A binder for this site on the Actinomycetes DNA polymerase-3 subunit epsilon has to pair with backbone groups and cover nonpolar side chains, all amid acidic and basic residues that are costly to strip of water. Every structure here was a prediction, and every effect on binding was computed from those models, not measured.

The target sequence: MADRVLAVGVVVLGAGGEFEGEFGSLVNPGVDPGPVEVHGITVERLRGAPLFSEVAGEVARLLRGRVMVAHNAEFDYEFLAAEFARAGIELPVERWLCTLSLNRRIRPPVGDLQLGTLAAHYGAEHRRAHDALEDARALAGVLRGSLAAADRDEVALPLVSCRARRARRPPSIPKTPCPYRSPGRMDEGGPLVQGMKVAITGETVMPREKLVERAVAVGLNVMGSVSRNTSVLVTNDRGLETAKARRAAEEGVPVVDEGTFLRLLDDVRPGVPAESVRA

The starting 68-residue minibinder: MPGIGEDIVIMRVDVSEKYFEKIKKILSKYPPTNDLEKIYEIVLKSEYGDFIEEVDVLLYLLWKERNQ

Computed backbone of the complex, before any changes:
Amino acid sequence: MADRVLAVGVVVLGAGGEFEGEFGSLVNPGVDPGPVEVHGITVERLRGAPLFSEVAGEVARLLRGRVMVAHNAEFDYEFLAAEFARAGIELPVERWLCTLSLNRRIRPPVGDLQLGTLAAHYGAEHRRAHDALEDARALAGVLRGSLAAADRDEVALPLVSCRARRARRPPSIPKTPCPYRSPGRMDEGGPLVQGMKVAITGETVMPREKLVERAVAVGLNVMGSVSRNTSVLVTNDRGLETAKARRAAEEGVPVVDEGTFLRLLDDVRPGVPAESVRA
Amino acid sequence: MPGIGEDIVIMRVDVSEKYFEKIKKILSKYPPTNDLEKIYEIVLKSEYGDFIEEVDVLLYLLWKERNQ
């Protein structure tokens, strides 16, 4: 998950709807959180905040044995699941109730189903702040109004059972097979050989698609990821800012810059044809 | 306040939107699609193809919004 949790807000209610507690924390993502104008939280405030791993136990304790209520609940679940997985702690959510889904069923006479709009409709206080706990408090009021409306109108609550979710994998994208067998790693300084597996990462001077076209035209196998079988990584960035760069460092894959790669493309050696072409 | 007959936690998370907004911008250059594999293909060919494993869940959530 590239975008990270920056704050959590929790309000605990009992089975009869009684307030039982609350918890709020900023979360230091340990990486660049992006621009303040988007999320409203200064880098300085985040730097002083606990890591998610340091609050995960408390958040898990509050969630265990309770139904999670959120506005667009799958969104909150997926971000929490990613952070809990990073922390190595089980996310103990078995069911959720999405207030967005509930209000799609209720169909209140409003212009949209945003939290602030629903808070105004149901008479719940909602302060305009980038504050997850204040939003959770406002959502408690929205839930109260929503449950009353659902009861009055005989609307069934959209409870969703969470099961252990299969880890999602990026789908494989079909591509034309490379007509040559991979000869393995590129030796220092080259040459490139037809069938070599090439990964490209980071900013490039030439448009990425043009660089790929040139490499494919001379018989190289351009890959979407880095593995131990990657022949060479092309990057203008010497840092480890991309997943490909980090994987290349881990696997010991040779690295060249774009200028060097373009020079090597002018002298690609003949490869060995593959025995078959995938249908 | 009406309850649901079970204990609940009201949850709110704030997230960084660094990649979320950038990916929305890339996808807006193409016709809307209900094909998750097409969305992945578009992003893989972009500058964010380097981060496909890190943005995987964002693409899924955006696809769900289009098909809900």

In the starting model, the binder's strand from Ile8 to Val15 paired with target strands, flanked by loop and helix contacts. Each round was compared with the incumbent, the best design up to that point.

The first round swapped E37M, and predicted binding was reduced. Glu37, in the binder's second helix, had no steady contact, whereas methionine reached target Pro171. Elsewhere, binder Phe20 left target Phe75 and binder Leu61 left target Glu74, losses that may have outweighed the new nonpolar contact.

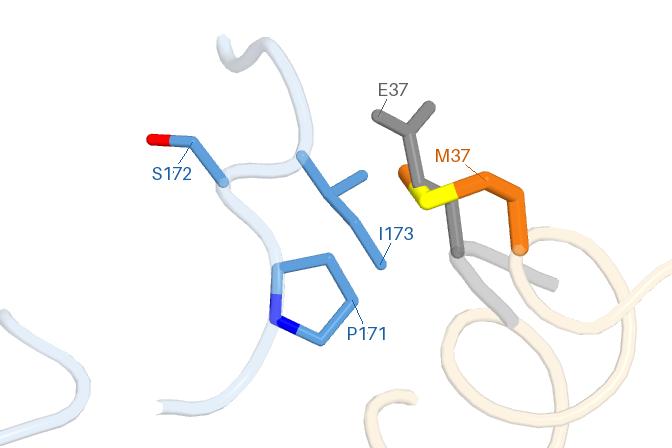
E37M near target Pro171, Ser172 and Ile173, with the old side chain gray, the new one orange and target residues blue. Each close-up shows one of several predicted models, with close polar atoms joined by dashes; the text goes by what most predictions agree on, which may be fewer bonds.

E54L, in the binder's third helix, brought a large predicted loss. Glu54 had made a backbone hydrogen bond with target Ala2, and the variant could not be placed with confidence. Leucine offers the same backbone groups, so that contact did not explain the result.

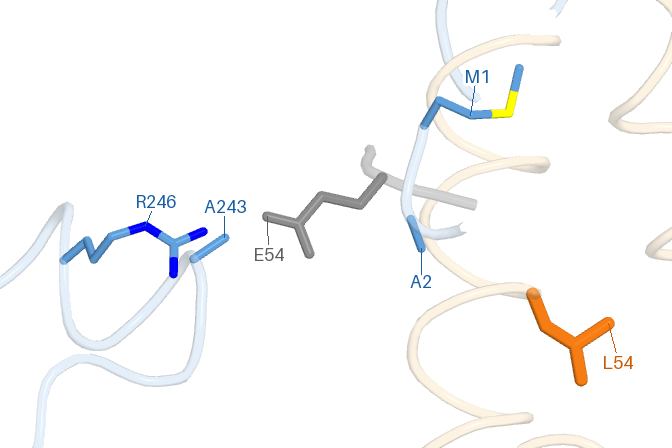
E54L laid onto the earlier pose, with target Met1, Ala2, Ala243 and Arg246.

G5V, in the binder's opening loop, was expected to reduce affinity sharply. Gly5 had shared a backbone hydrogen bond with target Ala15, which valine only grazed. Binder Asp7 gained a salt bridge to target Arg66, but binder Ile4 lost target Val67. A branched residue probably could not adopt the backbone shape that glycine allowed.

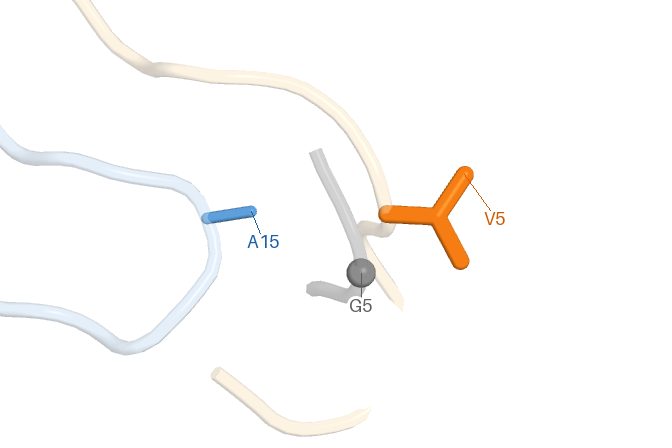
G5V beside target Ala15.

For Y60K, the predicted effect was strongly negative. Tyr60, in the binder's third helix, had hydrogen-bonded to target Glu74 and lain against Arg168, while the lysine variant had no reliable pose. Lysine could in principle pair with the glutamate, but it may have been a poor substitute for a ring next to a positive arginine.

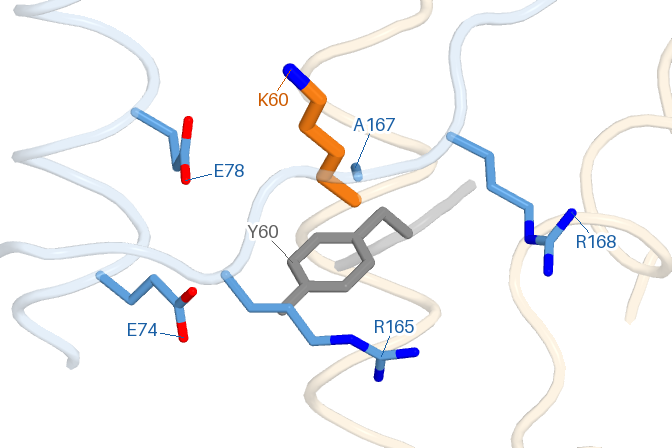
Y60K with target Glu74, Glu78 and Arg168.

R12K, on the binder's strand, greatly reduced predicted binding. Arg12 had paired its backbone with target Gly9, rested against Ala132 and Ala136, and formed a salt bridge with Asp135. Lysine kept the charge, yet no dependable complex emerged, suggesting that arginine's reach and flat, hydrogen-bonding tip mattered.

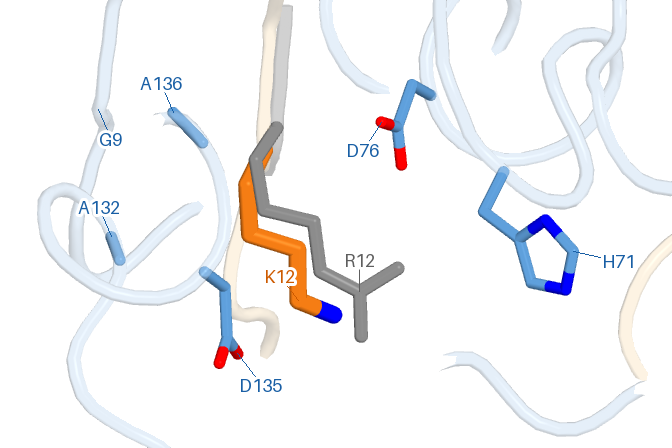
R12K with target Gly9, Ala132, Asp135 and Ala136.

With E53D, predicted binding was improved, and the variant became the incumbent. Glu53, in the loop before the binder's third helix, had no lasting contact, and aspartate only brushed target Gly224 and Ser225. Elsewhere, binder Asp14 gained target Ala132 and binder Asp56 bonded to the backbone of target Ala2, though binder Lys18 lost its salt bridge with target Asp32. The benefit may have been indirect, with the shorter acid settling the loop.

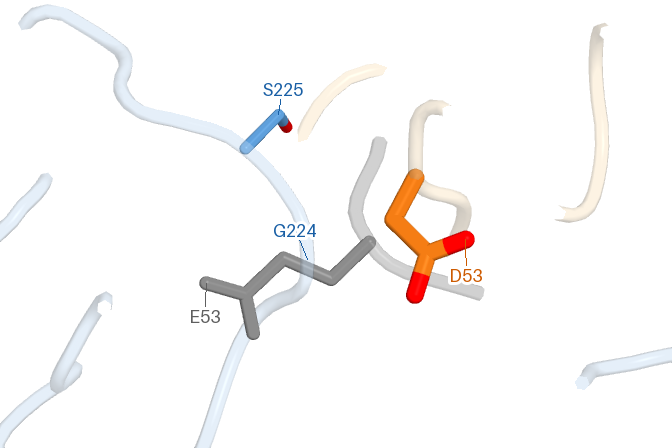
E53D near target Gly224 and Ser225, with the old binder laid onto the new pose.

The next round combined G3F, L44E and F51D for a predicted gain, and all three were carried forward. In the binder's opening loop, Gly3 had hardly met the target, but phenylalanine settled against Leu13, Gly16, Gly17, Leu143, Arg144 and Leu147, a largely nonpolar patch suited to a ring. In its second helix, Leu44 had lacked a steady partner, whereas glutamate hydrogen-bonded to target Ser227 and touched Asn229. Loop position 51 only skimmed target Ala2 and Lys175 with either residue. Phe3 was a plausible contributor, but no swap was isolated.

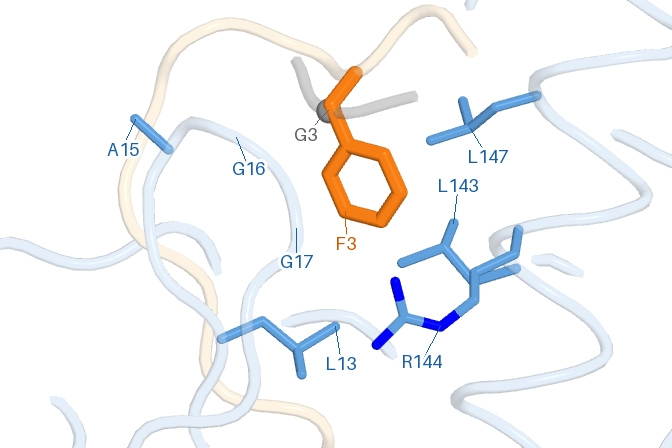
G3F among target Leu13, Gly16, Gly17, Leu143, Arg144 and Leu147.

P2I left predicted binding essentially unchanged and was not kept. Pro2, near the binder's tip, had touched target Asp151, and isoleucine found no steady partner. That peripheral contact apparently mattered little.

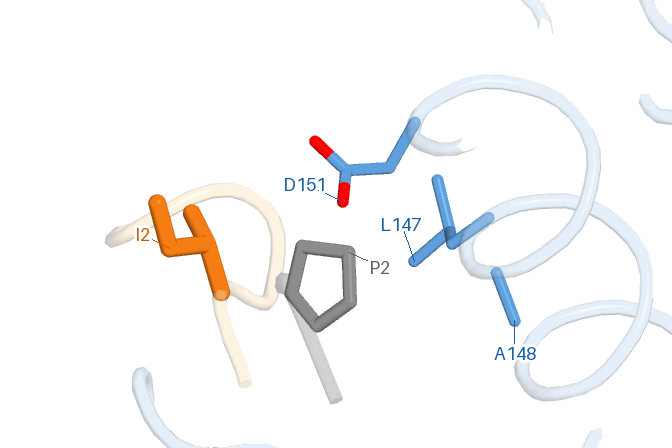
P2I near target Leu147, Ala148 and Asp151.

Combining P2I, E6I and M11I produced a large predicted loss. The variant had no trustworthy pose. Besides Pro2, it replaced the binder's loop residue Glu6, which had touched target Val67 and formed a salt bridge with Arg95, and its strand residue Met11, which had nestled among target Val10, Leu63, Met68 and Leu80. Since P2I alone was neutral, suspicion fell on removing the charge, crowding the pocket with a branched side chain, or both.

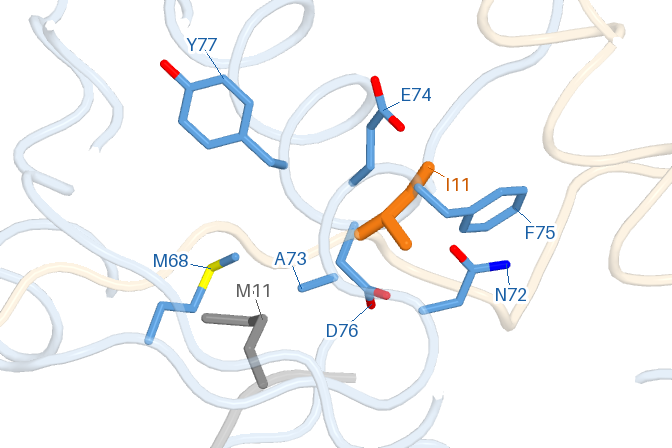
M11I laid onto the earlier pose, with target Met68, Asn72 and Asp76.

I10F, E17N and K18Q together were expected to reduce affinity. On the binder's strand, phenylalanine kept Ile10's contacts with target Val11, Leu13, Val69, Ala136, Leu139 and Ala140. It also reached Leu143, which binder Ile8 lost. In the following loop, Asn17 gained a backbone bond to target Asp3 and contact with Val38, both barely approached by Glu17. In the first helix, Gln18 gave up Lys18's packing on target Pro33 and Gly34 for a bond to the Asp32 backbone. The ring may have crowded an already filled pocket, though the swaps could not be separated.

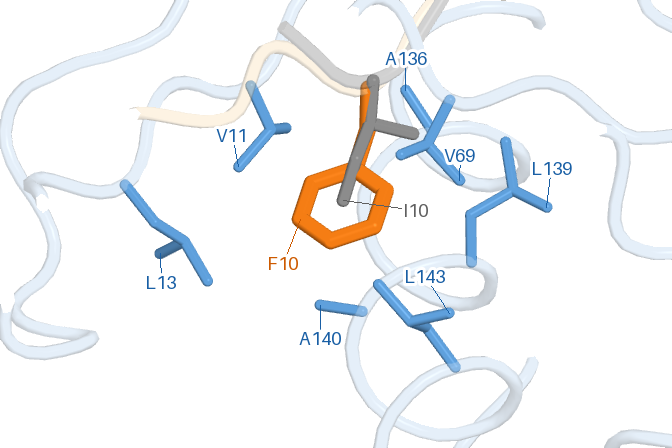
I10F with target Val11, Leu13, Val69, Ala136, Leu139, Ala140 and Leu143.

The predicted effect of V15M was strongly negative. At the end of the binder's strand, Val15 had fitted against target Val5, Phe75 and Phe79, with a backbone bond to His39. Methionine kept only Phe75 and added Arg4, while binder Val13 lost its packing on target Asp76 and Leu80. The longer side chain probably unseated this end of the strand.

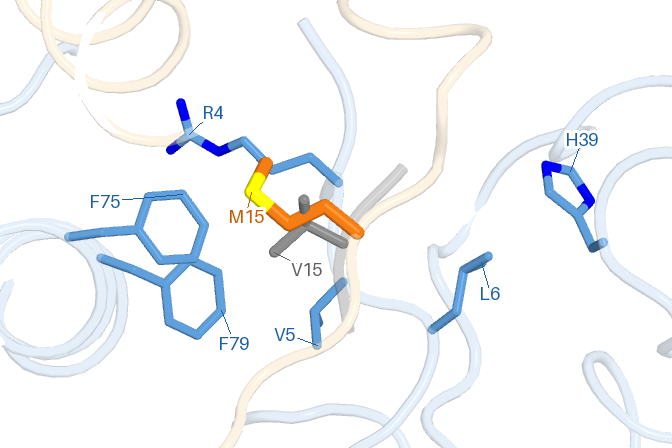
V15M with target Arg4, Val5, His39, Phe75 and Phe79.

L59F, L62Y and E65W, all in the binder's third helix, made no appreciable predicted difference, and the incumbent stayed. Phe59 added target Glu74 and Phe75 to Leu59's contacts with Met1, Glu78 and Phe79. Tyr62 hydrogen-bonded to target Glu74 but lost Leu62's hold on Asn72. Trp65 exchanged Glu65's salt bridge with target Arg104 for contact with Leu100, Leu113 and Gln114. The added aromatic packing may simply have offset the polar bonds given up.

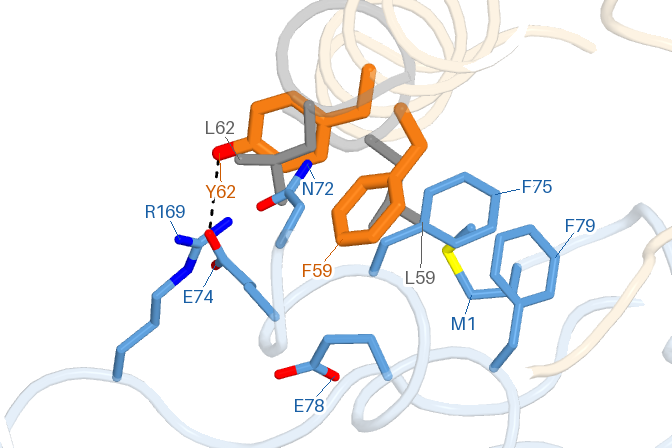
L59F and L62Y with target Met1, Asn72, Glu74, Phe75, Glu78 and Phe79.

V55E was expected to enhance affinity, and it was adopted. Val55, early in the binder's third helix, had leaned on target Met1, whereas glutamate hydrogen-bonded to Ser172 despite the like charge of nearby Glu78. Binder Val9 gained target Met68 and binder Val15 gained target Arg4, while contacts with target His39 disappeared. The new bond and these adjustments presumably outweighed the repulsion.

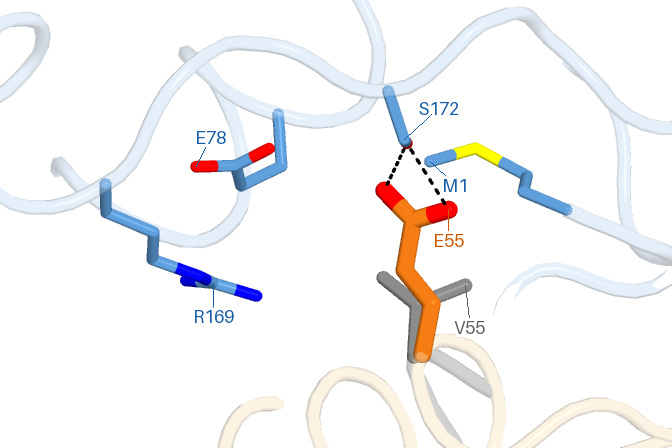
V55E with target Met1, Glu78, Arg169 and Ser172.

F3G, G49A and D53E, all in binder loops, gave a large predicted loss. Gly3 vacated the patch Phe3 had covered, barely reaching target Leu147. Ala49 lost Gly49's backbone bond to target Lys197. Glu53 retained the contacts Asp53 by then made with target Met223 and Gly224, and even added a salt bridge to Lys175. The result fitted an anchoring role for Phe3, but the other swaps may have shared the blame.

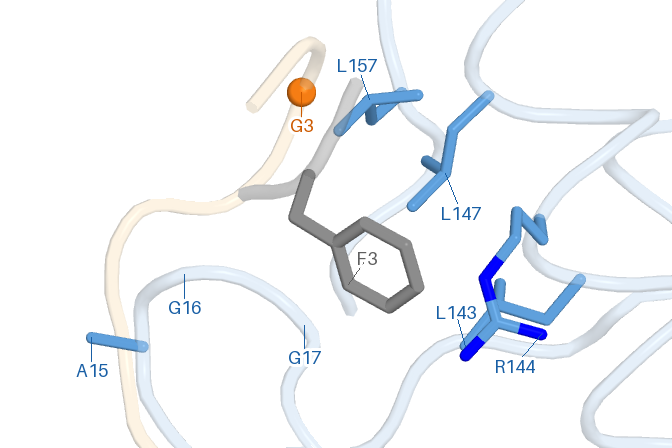
F3G with target Gly16, Gly17, Leu143, Arg144 and Leu147.

The best design overall carried G3F, L44E, F51D, E53D and V55E. It had a confidently modelled interface and a large predicted gain over the start.

Its sequence: MPFIGEDIVIMRVDVSEKYFEKIKKILSKYPPTNDLEKIYEIVEKSEYGDDIDEEDVLLYLLWKERNQ

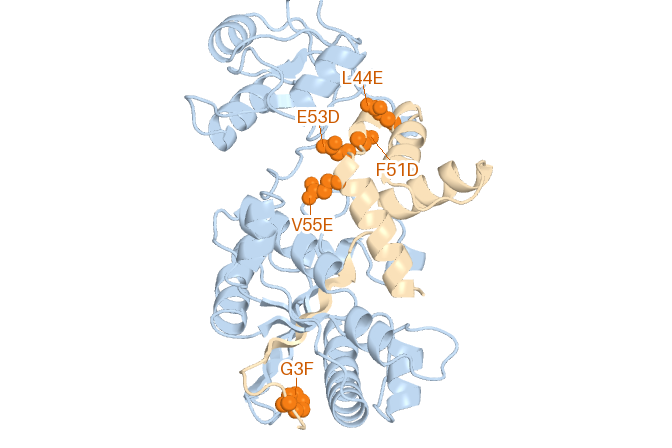
The final complex, with the target pale blue, the binder pale orange and side chains changed from the start as orange spheres.

For this target, the predictions favored a paired binder strand with closely fitted side chains: arginine at 12 against target Asp135, compact valine at 15 beside target Phe75 and Phe79 and, on evidence from combined swaps, Ile10 and Met11 in their nonpolar pockets. In the binder's opening loop they favored glycine at 5 and, less certainly, an aromatic ring at 3 over target Leu143 and Leu147, with Glu6 facing target Arg95.

Acidic binder residues suited the polar flank in the final model: Glu44 by target Lys197 and Ser227, Asp51 by Arg278, Asp53 by Gly224 and Glu55 by Ser172. The models argued against lysine at binder positions 12 or 60, leucine at 54, valine at 5 and methionine at 15 or 37. Adding aromatic bulk along the third helix brought no predicted advantage.